Q: The target is an ACT domain-containing protein from an Actinomycetota bacterium, possibly just one domain of it: MNEFTVSIVGEDRPGIVADVTGALLEAGGNVENCRASILAGSFAMVLAVQVPEWVTDQDIVDLLAPTASGLGLSLGVRPAAPAAADEGRERCVITIYGADRPGIVHGAASALAEAGVNIVDLSSRLVGDPPIYVLGIEAELPDGMGPSGLEQAIRCPELAGLDMSVQSESERLL

The starting design is a 73-residue minibinder: SISIKSLKKMVKEVKRKLKKISGDGAKVSEVKKEIKIAERLIKEAKNMPDPEKRVNLKKRIRALLKILLRAVQ

A model of the two together, with the target as the first chain:
């Protein structure tokens, strides 16, 4: 079995996931992971698919191109990167909230990058009236760093005065 | 444009070549399943009233059949 990552971006409309996964299934593909989001009317999806070993990345492009063209979507296909052989890296959820200002995401992402922390998932939104900015980060920690080390590492001037919570992924906040 | 006749010719060619590679049971089984899928999709395309959807479906079927032709070479 060969494994590929497929990315799809374009205008949101019903049926994109069904059509894409249906075409992959027809070619003997098994979709293992899928992430899809809608932001400001744009649809974005990344999925991992296992296919028979005679199926190439160009075959997947050719298979999906009619669907992508008919729906006005951009398509990318890449070989899947092998997972790290040694997992068990701790994951934490960081929630940051307070008054909105420029540079929150950049400051947080820069501080995490300097500490060797990988961002696995990131989302932000404004909620309420008056609006409160909420930033959620799922982080994969380097060995030897725990939740308190992560909390110290992410502090930066752009986050000053904002509320923050850090919790291990094994302890989920509701 | 892609004709139903041309797709049916590709199915026949896949079937003909598949007979020559007997002895790889897992591959042969998977290709046989995908041939049946292609035949069902050809029937669906023949009966598709929307011209744009019909063209896109025919392109998808041809892409599938090209994969199968390579698998049986």
């Amino acid at each position: 079995m060969n494994e590929f990552t497929v990315s799809i971006v374009g205008e949101d409309r019903p049926g994109i996931v069904a059509d894409v996964t249906g075409a992959l299934l027809e070619a003997g593909g098994n979709v293992e992971n899928c992430r899809a989001s809608i932001l400001a009317g744009s649809f974005a999806m990344v999925l991992a698919v296992q296919v028979p070993e005679w199926v190439t990345d160009q075959d997947i492009v050719d298979l999906l191109a009619p669907t992508a063209s008919g729906l006005g979507l951009s398509l990318g296909v890449r070989p899947a990167a092998p997972a790290a052989a040694d997992e068990g890296r701790e994951r934490c959820v960081i929630t940051i909230y307070g008054a909105d200002r420029p540079g929150i995401v950049h400051g947080a992402a820069s501080a995490l990058a300097e500490a060797g922390v990988n961002i696995v998932d990131l989302s932000s939104r404004l909620v309420g009236d008056p609006p409160i900015y909420v930033l959620g980060i799922e982080a994969e920690l380097p060995d030897g760093m725990g939740p308190s080390g992560l909390e110290q590492a992410i502090r930066c001037p752009e986050l000053a005065g904002l509320d923050m919570s850090v919790q291990s992924e094994s302890e989920r906040l509701l | 444009s892609i004709s139903i006749k041309s797709l049916k010719k590709m199915v026949k060619e896949v079937k003909r070549k598949l007979k020559k590679i007997s002895g790889d049971g897992a591959k042969v089984s998977e290709v046989k399943k995908e041939i049946k899928i292609a035949e069902r999709l050809i029937k669906e395309a023949k009966n598709m009233p929307d011209p744009e959807k019909r063209v896109n479906l025919k392109k998808r079927i041809r892409a599938l059949l090209k994969i199968l032709l390579r698998a049986v070479q």

How does it sit on the target?

A: It uses its second and third helices. On helix 2, K27 and E30 lie against target W54, E34 against target A27, and I37 and L41 against target E26. Helix 3 supplies salt bridges from R60 to target E26 and from R70 to target D59. Around them, N56 and K59 meet target P66, A63 meets target D62 and L63, and L64, I67 and A71 touch target A27, D59 and W54, respectively. All structures and outcomes here are computed, not measured.

Q: The first mutant of the binder carries E34→A, N56→Q, R60→K and R70→D. What happens?

A: These alter both salt bridges and the contacts with target A27 and P66. The result is a large predicted loss, with no reliable placement on the target. Aspartate at 70 may repel target D59, though its effect cannot be separated from the others.

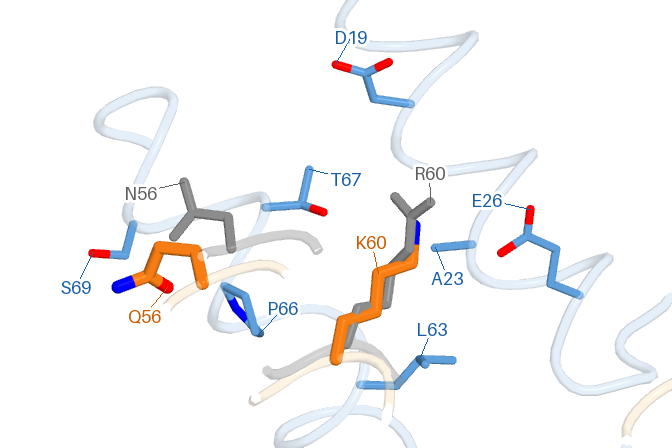
R60→K and N56→Q near target E26 and P66, with old side chains gray, new ones orange and target residues blue. In every panel, a dashed line is a polar contact in that particular model; a bond that most other predictions lack is treated as absent in the text.

Q: What about L18→I, E30→V, N56→R and A71→K?

A: L18, in helix 1, has no lasting target contact; E30 and A71 touch target W54, and N56 touches target P66. This mutant is inferior by the score, and its position is uncertain. Lysine may be too long for the space alanine fills beside the tryptophan.

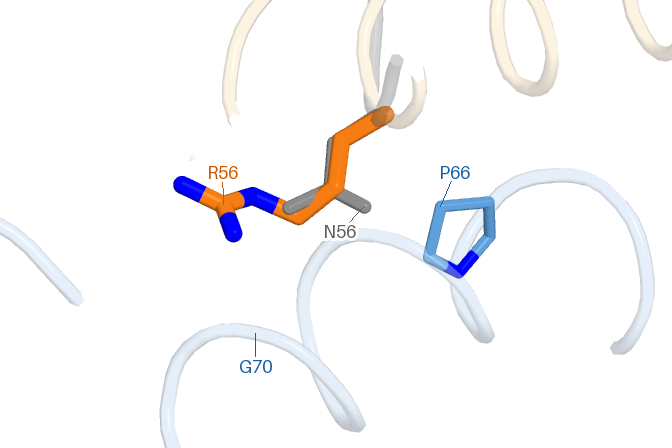
N56→R beside target P66 and G70.

Q: And E34→A, I37→L, R60→Q and L64→T?

A: The original residues all gather around target E26 and A27. Computed binding goes down, and no dependable arrangement emerges. Removing the charge at 60 while putting a smaller, polar residue at 64 plausibly loosens this patch.

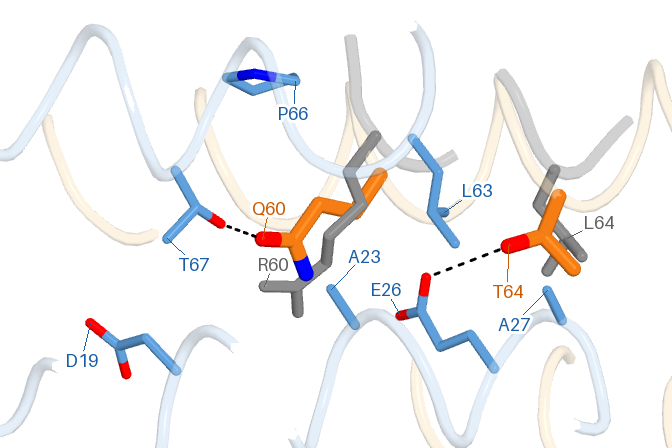
R60→Q and L64→T near target E26, A27 and L63.

Q: How do E34→H, R60→A, L64→Y and R70→Q fare?

A: E34 and L64 rest on target A27, while the arginines pair with target E26 and D59. The mutant is far inferior by the score and cannot be placed with confidence. Neither alanine nor glutamine can form a salt bridge, which is a likely part of the cost.

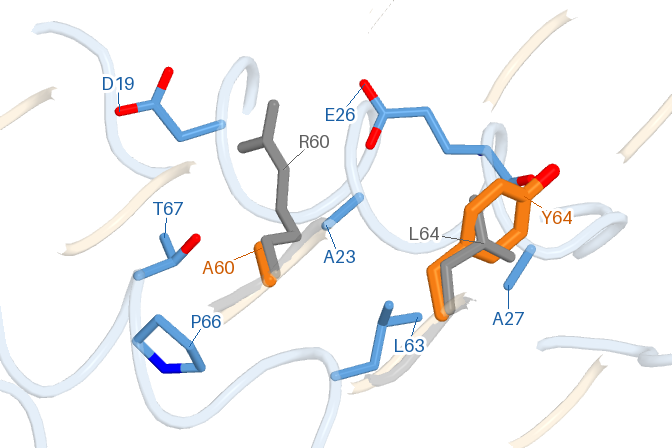
R60→A and L64→Y laid onto the starting pose, near target E26 and A27.

Q: Suppose the mutations are E30→R, E34→Q, L64→Q and R70→I?

A: They replace contacts with target W54 and A27 and the bridge to target D59. Computed binding goes down sharply, leaving the new contacts unknown. A polar residue in place of leucine and a nonpolar one facing aspartate could both be mismatches.

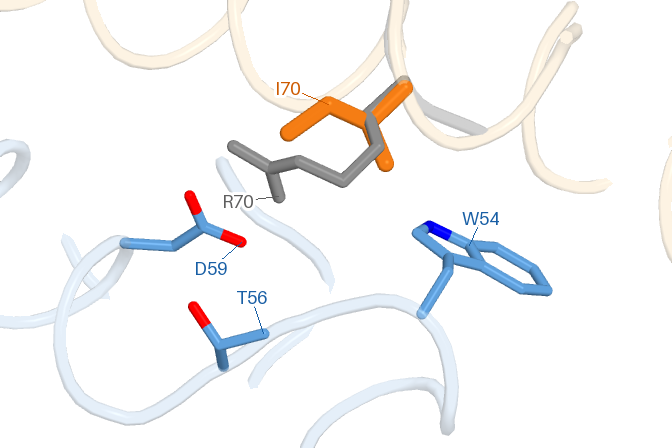
R70→I overlaid on the starting pose, with target W54, T56 and D59.

Q: What follows from E30→Q, V31→Y, L41→I and R60→Y?

A: E30 lies on target W54, which V31 only grazes; L41 and R60 engage target E26. A large predicted loss follows, without a trustworthy docking. The tyrosines may be hard to accommodate, and the one at 60 gives up a charge pair.

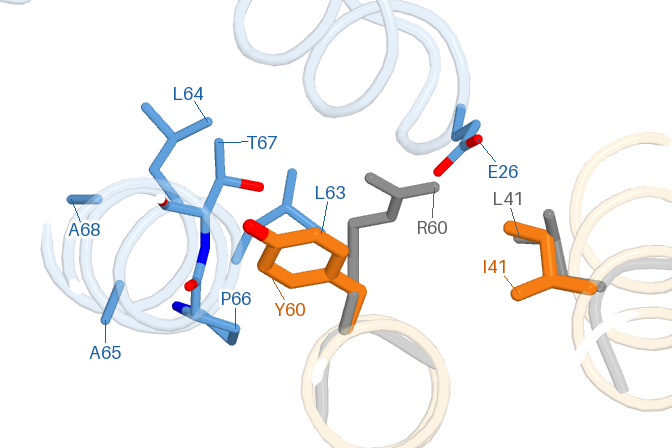
R60→Y and L41→I on the starting pose, near target E26, L63 and P66.

Q: What of E30→I, E34→D, L41→I and A71→K?

A: E30 and A71 contact target W54, E34 target A27, and L41 target E26. By the score this is far inferior, and its placement is unresolved. Both bridging arginines are still present, so they apparently cannot secure the interface alone. Lysine at 71 is again a suspect.

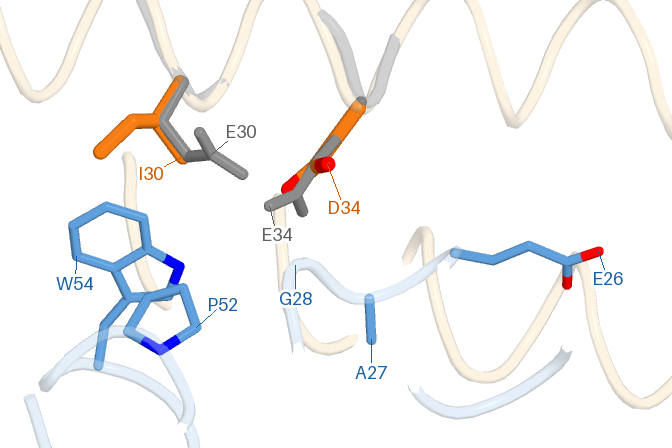
E34→D and E30→I laid onto the starting pose, beside target A27 and W54.

Q: How about E30→I, E34→H, I37→E and N56→R?

A: The old side chains touch target W54, A27, E26 and P66, in that order. Computed binding is essentially unchanged, so the start remains the running best. I30 keeps the contact with target W54, H34 hydrogen-bonds to the backbone of target E26, and R56 reaches target P66 and G70. However, E37 brings a negative charge close to target E26, perhaps cancelling any benefit.

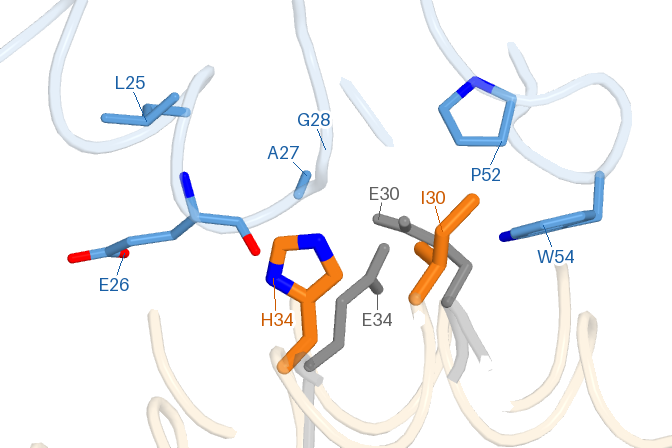
E34→H and E30→I with target E26, A27 and W54.

Q: And V31→F, E34→H, A63→K and R70→Y?

A: V31 brushes target W54, E34 meets target A27, A63 sits against target D62 and L63, and R70 pairs with target D59. The predicted loss is large, with no settled binding mode. Since H34 is tolerated in the previous mutant, crowding at 31 or 63, or the missing charge at 70, seems a likelier cause.

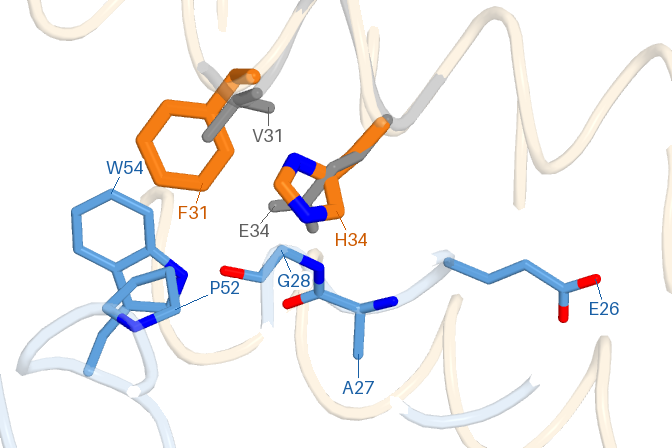
E34→H and V31→F on the starting pose, near target A27, P52 and W54.

Q: What do E30→D, E52→Y, R60→A and R70→N do?

A: E30 touches target W54, E52 in helix 3 skims target G70, and the arginines bridge to target E26 and D59. Computed binding goes down. The geometry is uncertain, but removing both positive partners of those acids is a reasonable explanation.

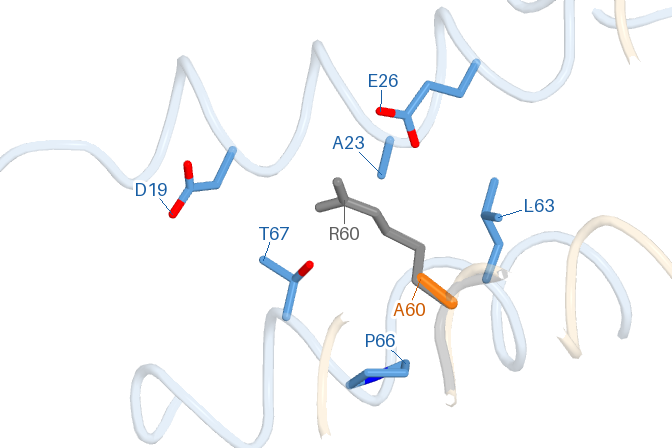
R60→A overlaid on the starting pose, near target A23, E26 and L63.

Q: How does the mutant with E34→L, E52→D, L64→Q and R70→M compare?

A: It changes the residues on target A27, the faint contact with target G70 and the bridge to target D59. It is inferior by the score, with no clear placement. Methionine is long and flexible like arginine but uncharged, so reach alone may not suffice at 70.

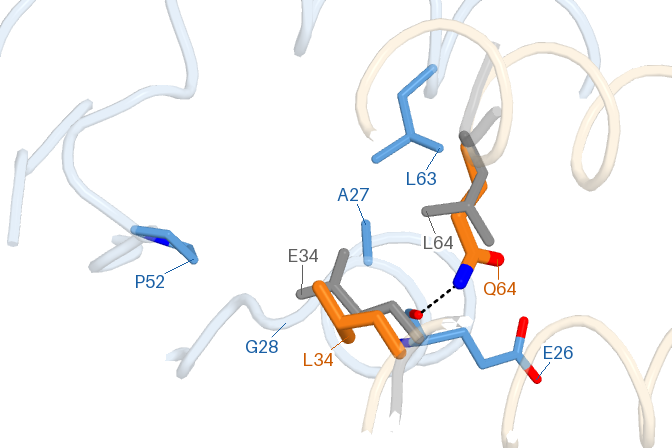
E34→L and L64→Q around target E26, A27 and L63.

Q: What happens with V14→I, E34→K, I37→V and N56→R?

A: V14, in helix 1, makes no consistent target contact; the others touch target A27, E26 and P66, respectively. The score stays about level, and the mutations are not kept. K34 hydrogen-bonds to the backbone of target L25 and, like V37, lies against target E26. R56 meets target P66 and G70, while I14 stays out of the interface. Target W54 gains contact with R70 but loses it with E30, so these exchanges may balance.

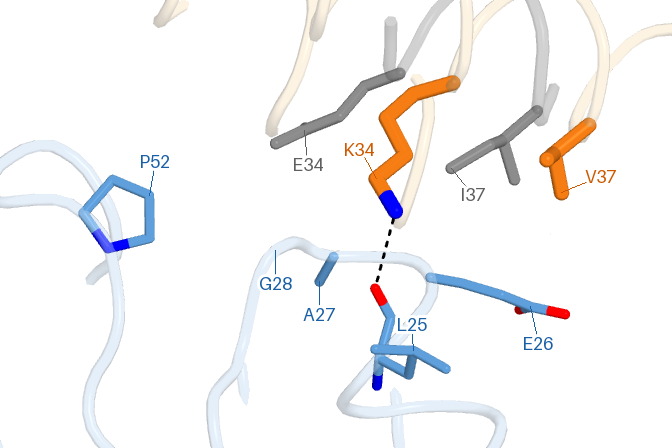
E34→K and I37→V beside target L25, E26 and A27.

Q: And L41→G, N56→Y, R70→I and A71→M?

A: Their original partners are target E26, P66, D59 and W54, respectively. Computed binding goes down steeply, and the model offers no firm arrangement. Glycine can destabilize a helix, isoleucine cannot pair with an acid, and methionine may crowd the tryptophan; any could contribute.

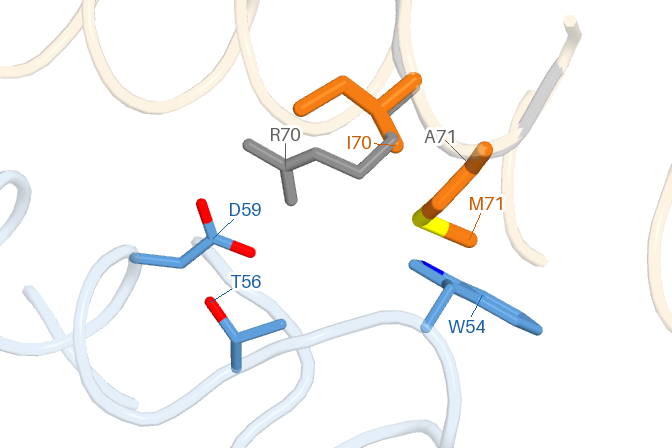
R70→I and A71→M on the starting pose, with target W54 and D59.

Q: What about E30→M, E34→Q, I37→Q and R60→H?

A: E30 touches target W54, E34 touches target A27, and I37 and R60 engage target E26, the latter by a salt bridge. This is a predicted gain, and the mutant becomes the running best with all four mutations.

M30 lies across target P52 and W54, and the unchanged R70 now also meets that tryptophan. Q34 hydrogen-bonds to the backbone of target A27, while Q37 and H60 both hydrogen-bond to target E26. H60 also nestles against target A23, L63 and P66 and bonds to the backbone of target L63. Its compact ring may combine packing and hydrogen bonding well enough to replace the salt bridge, although no single mutation can be credited.

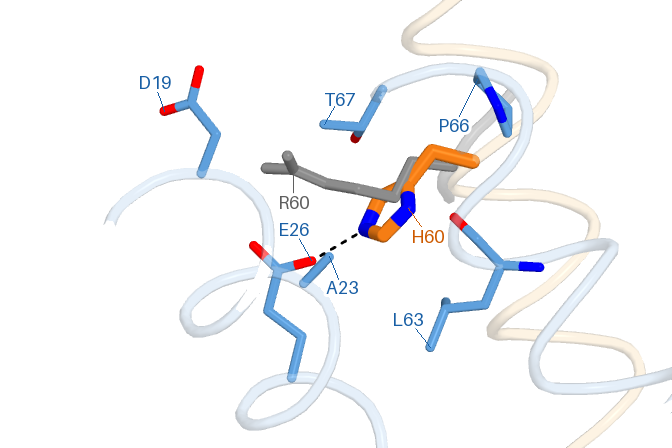
R60→H among target A23, E26, L63 and P66.

Q: How do K9→E, S22→T, L68→V and R70→K fare?

A: K9 in helix 1, S22 in a loop and L68 in helix 3 lack persistent target contacts; R70 touches target W54 and pairs with target D59. The mutant is far superior by the score and takes over as the running best. K70 keeps both of arginine's interactions, and the other three still make no stable contact. The contacts therefore do not explain the gain; subtle effects on the binder's own fold are possible.

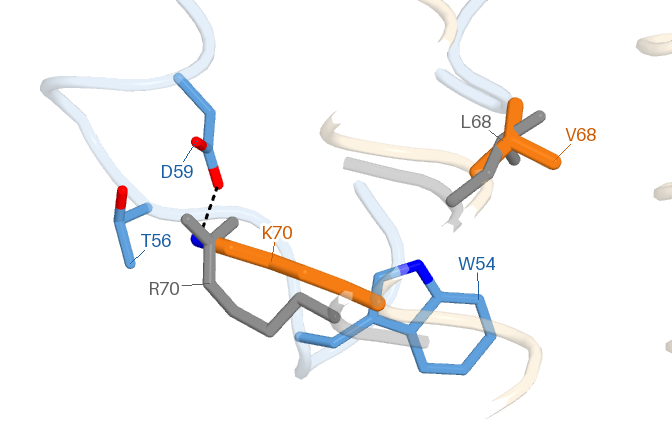
R70→K and L68→V with target W54, T56 and D59.

Q: From there, what do N56→I, H60→E, I67→K and A71→V do?

A: N56 touches target P66, H60 bonds to target E26 and L63, I67 lies against target A27, D59 and L63, and A71 meets target W54. There is a large predicted loss and no reliable docking. Glutamate at 60 probably repels target E26, and lysine at 67 would bring charge into a partly nonpolar patch.

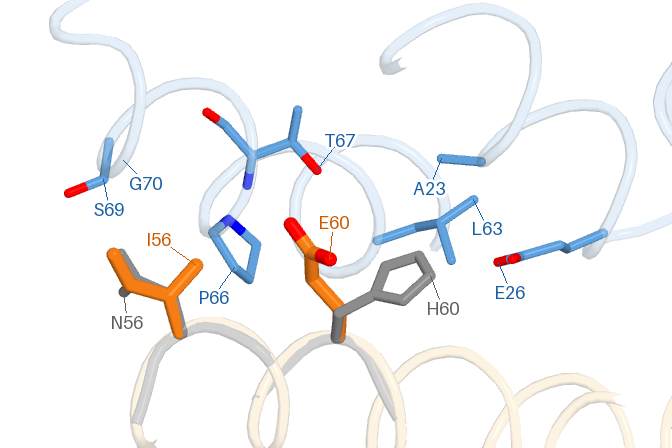
H60→E and N56→I laid onto the earlier design's pose, near target E26, L63 and P66.

Q: And K27→D, L41→I, A63→E and I67→T?

A: K27 rests on target W54, L41 now only grazes target E26, A63 meets target D62 and L63, and I67 covers target A27, D59 and L63. Computed binding goes far down, with the placement in doubt. Glutamate at 63 may be repelled by target D62, while threonine offers less nonpolar surface than isoleucine.

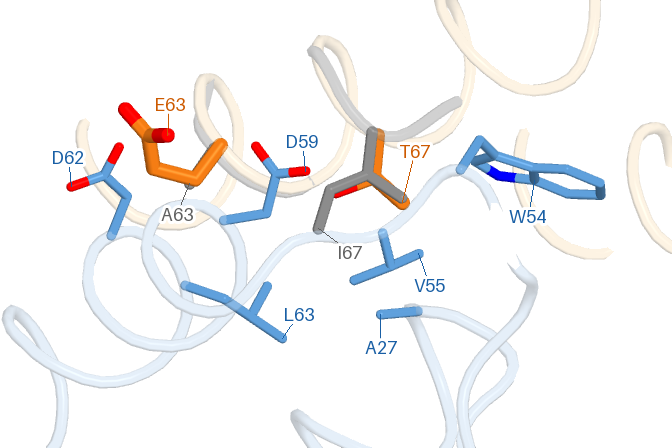
I67→T and A63→E on the earlier design's pose, near target D59, D62 and L63.

Q: What of L41→I, H60→L, L64→Q and I67→L?

A: L41 brushes target E26, H60 hydrogen-bonds to it and L64 leans on it; I67 touches target A27, D59 and L63. This mutant is far inferior by the score, and its contacts cannot be assigned. Leucine's side chain cannot make histidine's hydrogen bonds, which may matter alongside altered packing at 64 and 67.

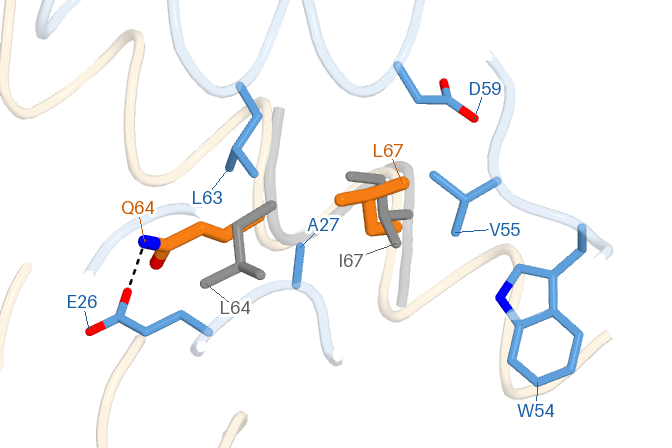
I67→L and L64→Q near target E26, A27, D59 and L63.

Q: Which design is best overall?

A: The one carrying K9→E, S22→T, E30→M, E34→Q, I37→Q, R60→H, L68→V and R70→K. It is far superior to the start by the score, and its interface is confidently predicted. Its sequence is: SISIKSLKEMVKEVKRKLKKITGDGAKVSMVKKQIKQAERLIKEAKNMPDPEKRVNLKKHIRALLKIVLKAVQ

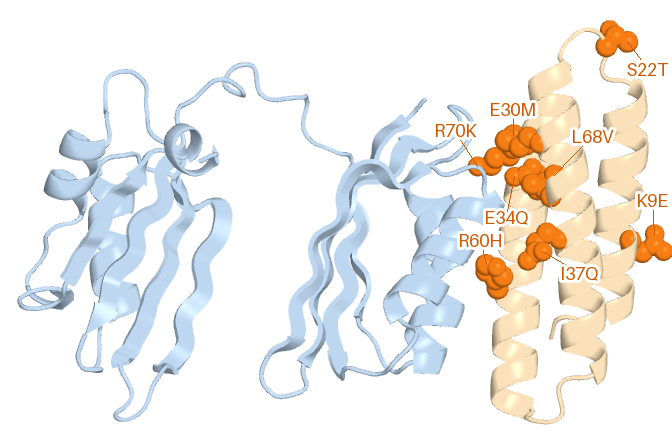
The final complex, with the target pale blue, the binder pale orange and side chains that differ from the start as orange spheres.

Q: What does this target want from a binder?

A: The predictions favor hydrogen-bonding partners around target E26. Binder Q37 and H60 engage its side chain, Q34 reaches its backbone in the final design, and L64 lies alongside. Histidine at 60 also fits against target A23, L63 and P66. They favor a positive residue at 70 facing target D59, with lysine in the best design. Around target W54, that design places M30, A71 and the long side chains of K27 and K70. A small A63 and a nonpolar I67 cover target L63, while N56 and K59 meet target P66. Binder positions 30, 34, 37 and 56 appear to tolerate some variety.

The predictions disfavor mutants that remove the positive charge at 70, enlarge the alanines at 63 or 71, replace L64 or I67, or put an acid at 60 or 63 near the target's own acids. Because the mutations always come in groups, these are inferred preferences rather than isolated effects.